# A nanobody against a bacterial acyl carrier protein

The surface this nanobody covers on its target, a bacterial acyl carrier protein, is mostly helical, with hydrophobic side chains bordered by acidic and small polar ones. All structures and binding changes here come from a computational model, and none is measured.

Target sequence: MTREEIYERVNDVFRDVFDDDSITVTDETTAEDIEGWDSLEHVSLMMAIGTEFGIKIPLNKVNSMQNVGEMVDFIAETC

Starting nanobody: QVQLQESGGGLVQAGGSLRLSCAASGSILSDAIMGWYRQAPGKQRELVAAILSARRLNYANSVKGRFTISRDNAANTVYLQMNSLKPEDTAVYYCNVIRRDSDGKLSEYWGQGTQVTVSS

Co-folded model of the target and the binder:
Amino acid sequence: MTREEIYERVNDVFRDVFDDDSITVTDETTAEDIEGWDSLEHVSLMMAIGTEFGIKIPLNKVNSMQNVGEMVDFIAETC
Amino acid sequence: QVQLQESGGGLVQAGGSLRLSCAASGSILSDAIMGWYRQAPGKQRELVAAILSARRLNYANSVKGRFTISRDNAANTVYLQMNSLKPEDTAVYYCNVIRRDSDGKLSEYWGQGTQVTVSS
């Protein structure tokens, strides 16, 4: 799976979770860039990502990710 | 503190249906993440279905179209309707709640589990 293909699916999940079709994320995107992305919504987002890619994201990864680039790196390494 | 009690498990033939219930004691906020996980012998616990913090429904691909999660806020209960059951669905099913406590921190709660056995 290419990084471009991963980003296509990640963007769909973000747009769905935050109910905002205008969201397009990049490696540098953080919780500060998206309104409503608090700690509880972060858990919801990670669960939705895990389901989308058919992977389990370990809690330590959920807690340590600082930007979307790290999330995409983990997906690329795991899928 | 929240305590969770699952019920509704049992033995059912393939193609049959079961409805699991998870009664919660204590306060559950409307934004809580509530869900069902399952664990078959010798396997890791896996997500089955969840109601996410924005009321979004999230299903494992293996159960989409067959299982439905719902909640009844008046009864403080979450349900899993399981239709078209397969032997592969055999597992202990656990209720899970993640919520924000009064101190603002997230807490995770689990039930004791209910056995579902699907015979061929």
């Amino acid at each position: 799976m290419t990084r471009e293909e991963i980003y296509e699916r990640v963007n769909d999940v973000f747009r769905d979770v935050f109910d905002d079709d205008s969201i397009t994320v990049t490696d540098e995107t953080t919780a500060e860039d998206i309104e409503g992305w608090d700690s509880l919504e972060h858990v919801s987002l990670m669960m939705a990502i895990g389901t989308e890619f058919g992977i389990k994201i370990p809690l330590n990864k959920v807690n340590s990710m600082q930007n979307v680039g790290e999330m995409v790196d983990f997906i690329a390494e795991t899928c | 503190q929240v305590q969770l009690q699952e019920s509704g498990g049992g033995l059912v033939q393939a193609g049959g249906s079961l409805r699991l219930s998870c009664a919660a004691s204590g306060s559950i906020l409307s934004d809580a993440i509530m869900g069902w996980y399952r664990q078959a012998p010798g396997k890791q616990r896996e997500l089955v279905a969840a109601i996410l913090s924005a009321r979004r429904l999230n299903y494992a691909n293996s159960v989409k179209g067959r299982f439905t999660i719902s909640r009844d806020n008046a009864a403080n209960t979450v349900y899993l309707q399981m239709n078209s059951l397969k032997p592969e669905d055999t597992a202990v099913y656990y209720c899970n709640v993640i919520r924000r406590d009064s101190d603002g921190k997230l807490s995770e709660y689990w039930g004791q589990g209910t056995q579902v056995t699907v015979s061929s």

Residues are numbered sequentially along each chain, without an antibody numbering scheme. Each step makes one or two replacements in the running best.

## Ile98Glu

Ile98Glu would impair predicted recognition of the target. True?

True, and severely. The binder's Ile98, in CDR3, only grazes the target's Leu40 and Val43, and with glutamate the model cannot settle on a binding position. A charge is probably costly beside these hydrophobic side chains.

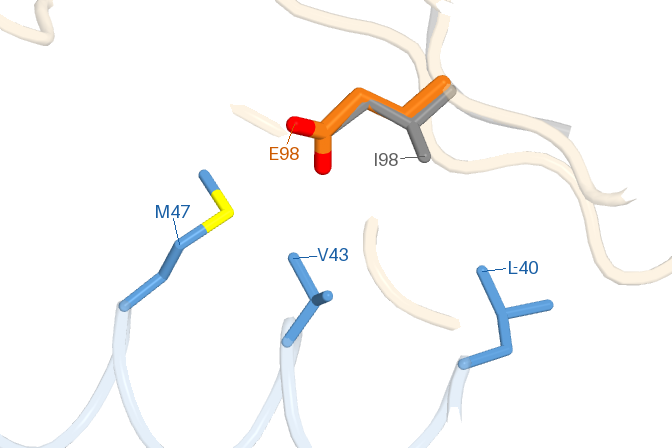
Ile98Glu laid onto the earlier pose, with the old side chain gray, the new one orange, and target Leu40, Val43 and Met47 blue. Dashes in these pictures mark polar contacts in a single prediction; the text follows the consensus of the predictions, so the two can differ.

## Leu52Val

Would ordering Leu52Val give me a better binder?

No, a much worse one is predicted. Leu52, in CDR2, rests against the target's Ser44 and Met47. The valine variant has no reliable placement, perhaps because the shorter side chain cannot reach as far.

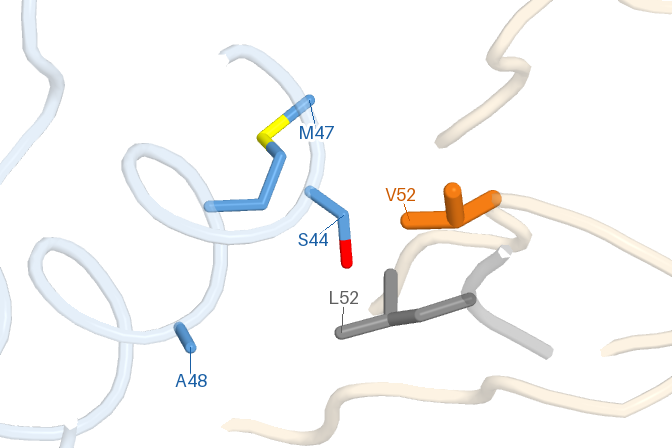
Leu52Val with target Ser44, Met47 and Ala48.

## Ile98Leu

How does the Ile98Leu variant bind compared with the running best?

It is predicted to bind more weakly, and its position is uncertain. Leucine is as hydrophobic as isoleucine but branches differently, so shape seems to matter beside the target's Leu40 and Val43, however light the original contact.

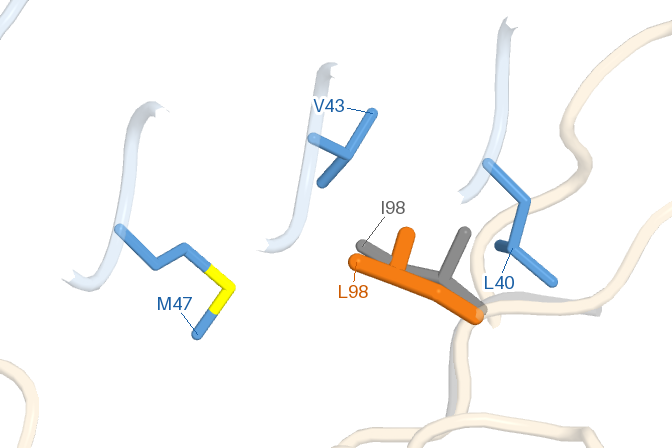
Ile98Leu laid onto the earlier pose, near target Leu40, Val43 and Met47.

## Arg55Gly

Is it true that Arg55Gly would impair modelled recognition?

Not true; predicted recognition improves, and the replacement is kept. Neither residue at this CDR2 position touches the target consistently, so contacts do not explain the gain. Glycine may let the loop bend more comfortably.

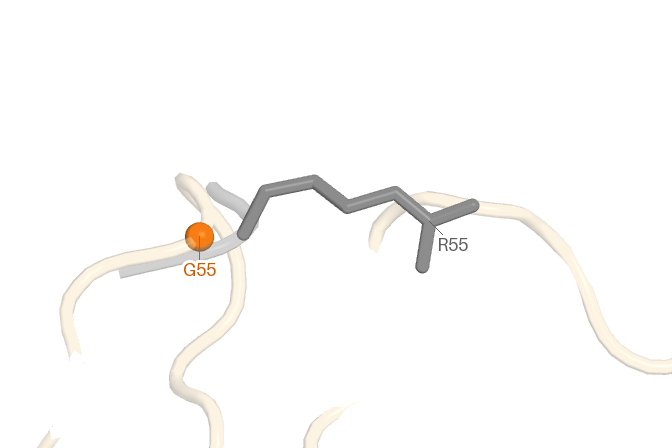
Arg55Gly, with no target residue close enough to draw.

## Ile33Phe and Arg100Asn

Would Ile33Phe with Arg100Asn be a better binder to order?

No, the prediction is far worse. In CDR1, Ile33 lies against the target's Leu40, Val43, Ser44 and Met47, while phenylalanine keeps only Met47. In CDR3, Arg100 forms a salt bridge with the target's Asp38 and leans on Leu40, which neutral asparagine merely brushes. The binder's Leu52 also loses Met47. Either replacement could be responsible.

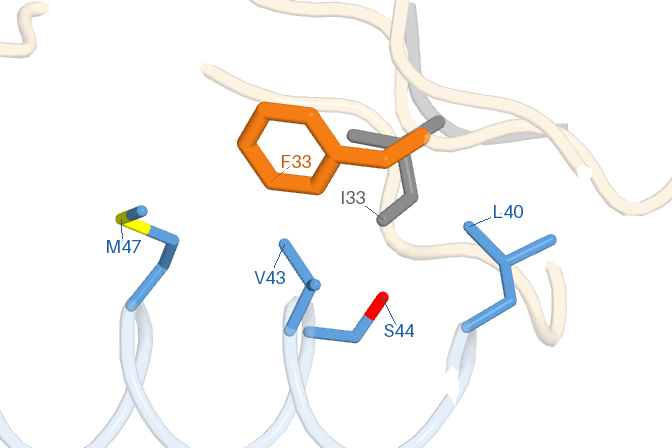
Ile33Phe with target Leu40, Val43, Ser44 and Met47.

## Ser53Pro

How does Ser53Pro compare with the running best?

Weaker binding is expected. Ser53, in CDR2, touches the target's Leu40, hydrogen-bonds to Glu41 and Ser44, and makes a further backbone bond to Ser44. Proline, lacking both a hydroxyl and a backbone NH, keeps only Leu40, which plausibly explains the decline. The binder's framework Leu47 also loses the target's Met47.

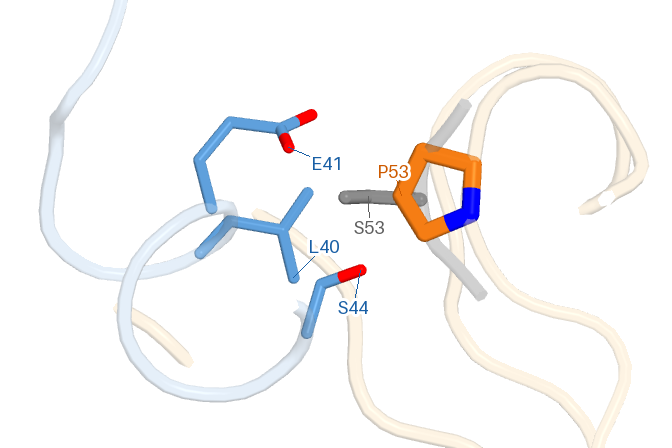
Ser53Pro with target Leu40, Glu41 and Ser44.

## Ser53Phe and Asn58Arg

Ser53Phe together with Asn58Arg would impair predicted recognition. True?

True, and by a wide margin, with no dependable complex emerging. Phenylalanine cannot reproduce the side-chain hydrogen bonds of Ser53. Arginine displaces CDR2's Asn58, which touches and hydrogen-bonds to the target's Thr51. Both newcomers are bulkier, and this step cannot separate their effects.

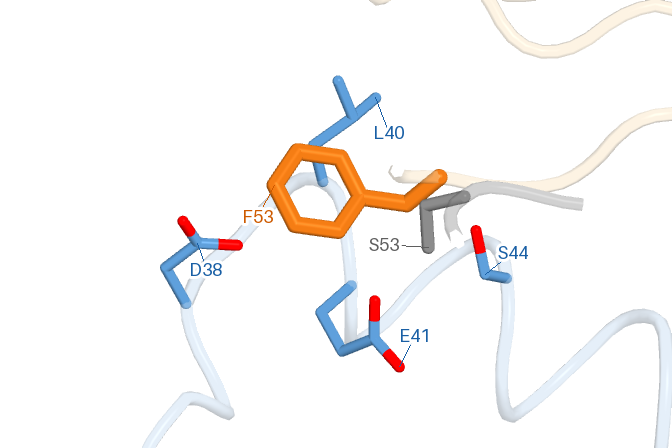
Ser53Phe with target Asp38, Leu40, Glu41 and Ser44.

## Arg56Phe

Would ordering Arg56Phe get me a better binder?

Yes, a better one is predicted, and it becomes the running best. Arg56, in CDR2, touches the target's Asp16 and Ala48 and forms a salt bridge with Asp16. Phenylalanine simply rests against Asp16. The contacts offer no clear reason for the gain, though an exposed salt bridge can be worth little when water competes for both partners.

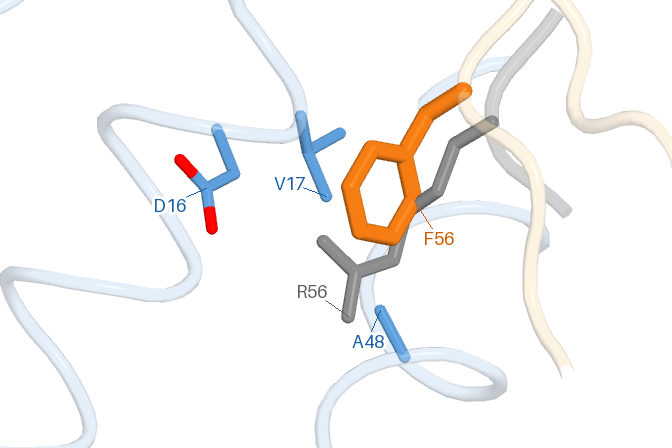
Arg56Phe with target Asp16, Val17 and Ala48.

## Ile98Glu in the updated design

How does Ile98Glu bind now, relative to the running best?

Far more weakly, the model predicts. Once more, light contact with the target's Leu40 and Val43 gives way to an uncertain placement. The CDR2 changes apparently do not make a charge acceptable here.

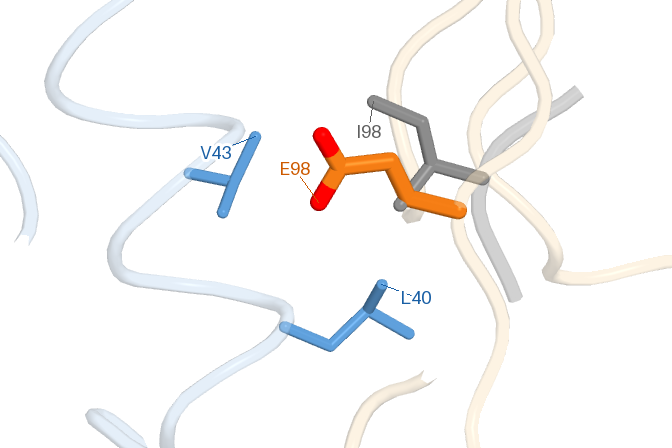
Ile98Glu with target Leu40 and Val43.

## Arg100Tyr

Arg100Tyr would impair modelled recognition. Is that so?

It is, and the predicted loss is large. In the running best, Arg100 pairs with the target's Asp38 and hydrogen-bonds to Ser39. The tyrosine variant finds no convincing position. Tyrosine can hydrogen-bond but is uncharged, like the earlier asparagine, suggesting that the positive charge matters.

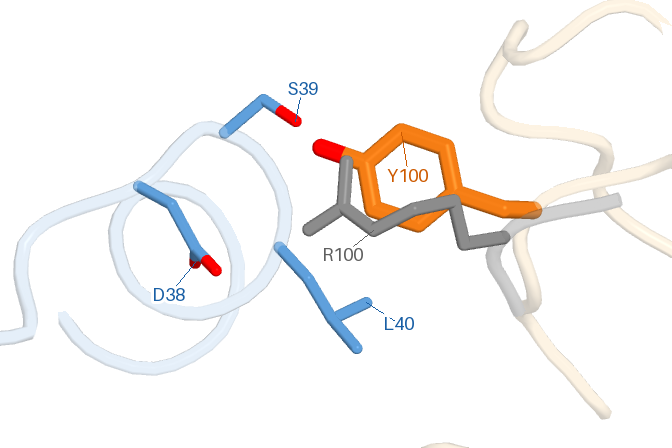
Arg100Tyr laid onto the earlier pose, near target Asp38, Ser39 and Leu40.

## Asn58Arg

Would Asn58Arg alone give me a better binder?

No, a much worse one is expected. Where Asn58 sits against the target's Thr51, a long, charged side chain may be hard to accommodate, and the complex becomes uncertain. This replacement could account for the earlier result with Ser53Phe, leaving that phenylalanine's own effect unknown.

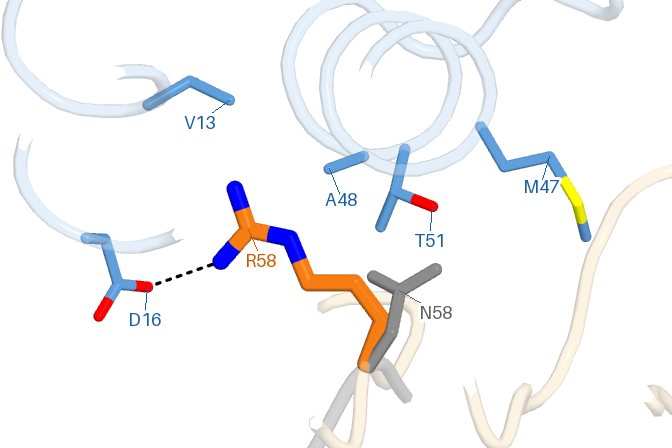
Asn58Arg with target Val13, Asp16, Met47, Ala48 and Thr51.

## Asn58Leu

How does the Asn58Leu variant compare with the running best?

It is predicted to bind more tightly and is carried forward. Leucine gives up the hydrogen bond to the target's Thr51 but nestles against Met47, Ala48 and Thr51. This largely nonpolar patch seems to suit a medium-sized hydrophobic residue better than asparagine or arginine. The gain comes despite the binder's Asp31 losing touch with the target's Leu40.

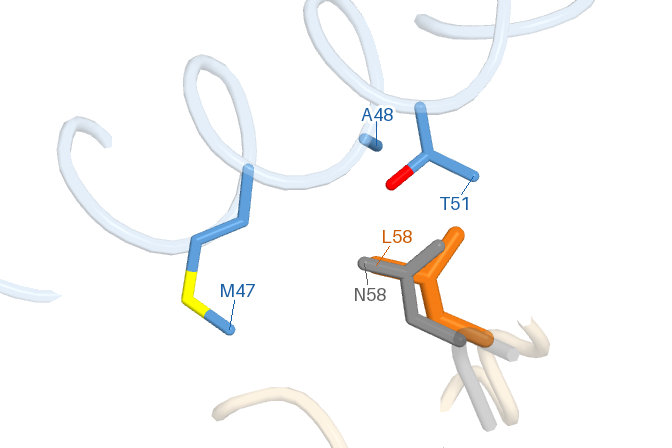
Asn58Leu with target Met47, Ala48 and Thr51.

## Leu106Gly

Leu106Gly would impair predicted recognition. True?

True, heavily. Leu106, in CDR3, covers the target's Ser39 and Leu40, whereas glycine makes no lasting contact. The binder's Arg100 gains contact with Leu40 but loses its hydrogen bond to Ser39. The leucine probably both shields Leu40 and helps position the arginine.

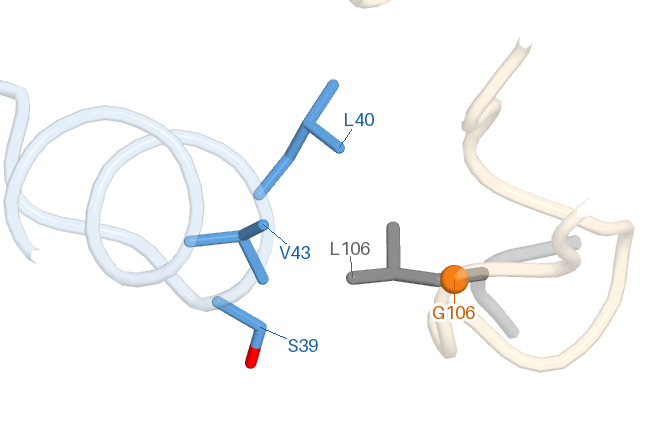
Leu106Gly with target Ser39, Leu40 and Val43.

## Ala54Arg and Leu106Ile

Would ordering Ala54Arg with Leu106Ile give me a better binder?

Yes, according to the prediction, and both are kept. In CDR2, Ala54 just skims the target's Val17 and Glu41, while arginine lies against Phe18 and Glu41. Its charge may suit this acidic edge, though no salt bridge appears. Ile106 preserves the contacts with the target's Ser39 and Leu40, and the binder's Ile98 now settles against Val43. Neither replacement can be credited alone.

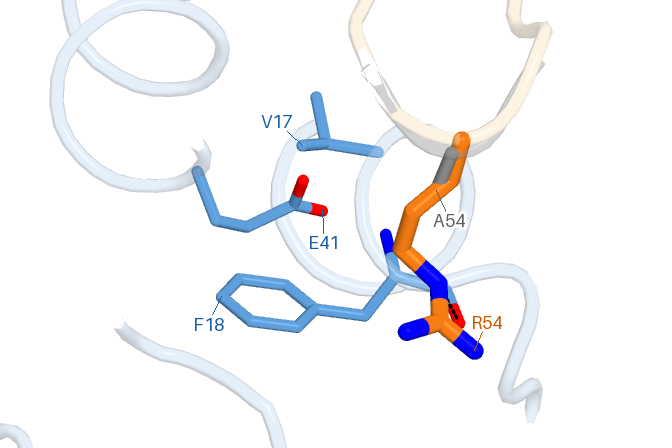
Ala54Arg with target Val17, Phe18 and Glu41.

## Leu52Gly

How does Leu52Gly bind relative to the running best?

Much more weakly in the model. Glycine loses leucine's hold on the target's Ser44 and Met47. The binder's neighbouring Ser53 also loses Leu40, its bond to Glu41 and its backbone bond to Ser44, while Phe56 picks up the target's Val17 and Ala48. Together with the valine result, this suggests that leucine's reach steadies the loop.

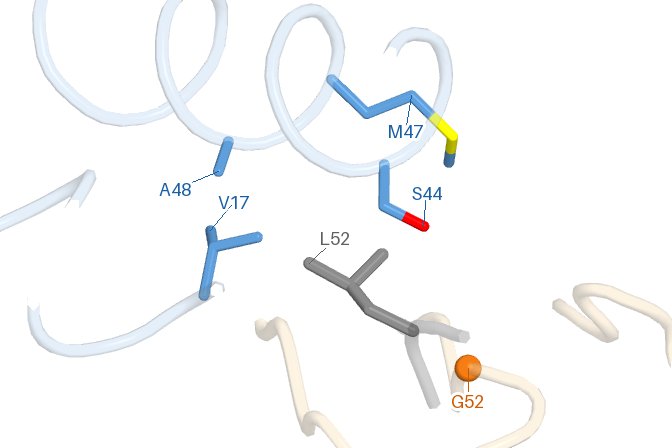
Leu52Gly with target Val17, Ser44, Met47 and Ala48.

## Ser53His

Is it true that Ser53His would impair modelled recognition?

True, predicted recognition falls. Histidine still touches the target's Leu40 and hydrogen-bonds to Glu41 and Ser44, and it adds packing against Glu41. However, the backbone bond to Ser44 disappears, and the binder's Leu58 loses the target's Thr51. The larger ring may nudge CDR2 out of place.

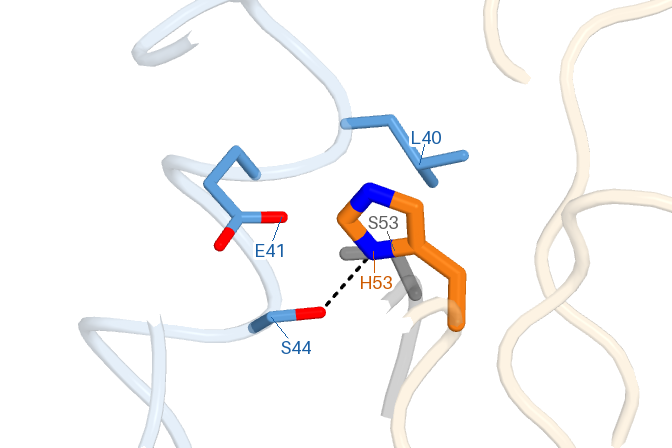
Ser53His with target Leu40, Glu41 and Ser44.

## Ile33Val and Ser53Thr

Would Ile33Val with Ser53Thr be a better binder to order?

No, a worse one is predicted. Threonine retains all of serine's contacts with the target's Leu40, Glu41 and Ser44. Valine, one carbon shorter than isoleucine, keeps Met47 but loses Leu40, Val43 and Ser44. That makes position 33 the likelier cause, although neither replacement is tested alone.

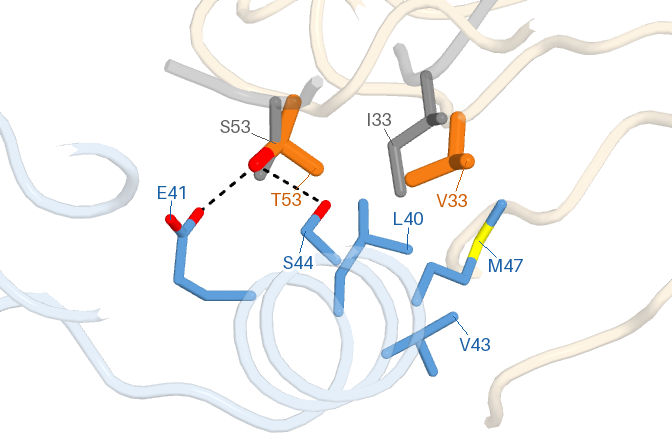
Ile33Val and Ser53Thr with target Leu40, Glu41, Val43, Ser44 and Met47.

## The overall best and the target's preferences

The best design carries Ala54Arg, Arg55Gly, Arg56Phe, Asn58Leu and Leu106Ile. It is predicted to bind far better than the starting nanobody, with a confidently modelled interface.

Final nanobody: QVQLQESGGGLVQAGGSLRLSCAASGSILSDAIMGWYRQAPGKQRELVAAILSRGFLLYANSVKGRFTISRDNAANTVYLQMNSLKPEDTAVYYCNVIRRDSDGKISEYWGQGTQVTVSS

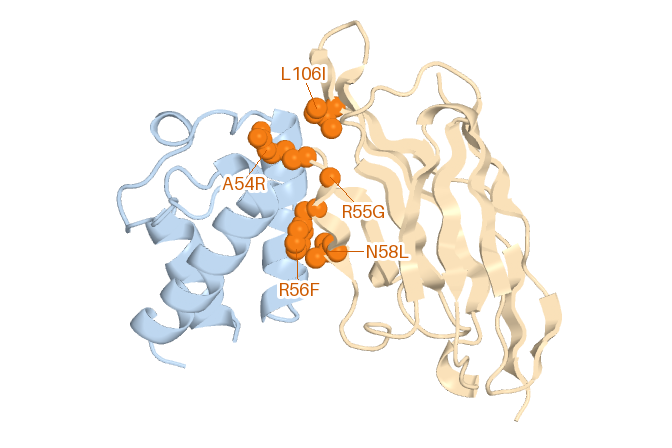
The whole final complex, with the target pale blue, the binder pale orange, and side chains that differ from the start as orange spheres.

What does this target want from a binder?

The predictions favor well-fitted aliphatic side chains over the target's stretch from Leu40 to Thr51. On the binder, these are isoleucine at 33 and 98, leucine at 52 and 58, and isoleucine or leucine at 106, with framework Leu47 also touching the target's Met47.

Among the binder's polar residues, they favor small Ser53 bonded to the target's Glu41 and Ser44, and positive Arg100 facing Asp38 and Ser39. In CDR2 they also prefer glycine at 55 and phenylalanine at 56, with arginine at 54 supported only alongside Ile106.

The predictions argue against shortening the binder's residues 52 or 106, against glutamate or even leucine at 98, and against arginine at 58, proline or histidine at 53, and tyrosine at 100. Changes at 33 also look unfavorable, though they appear only in pairs.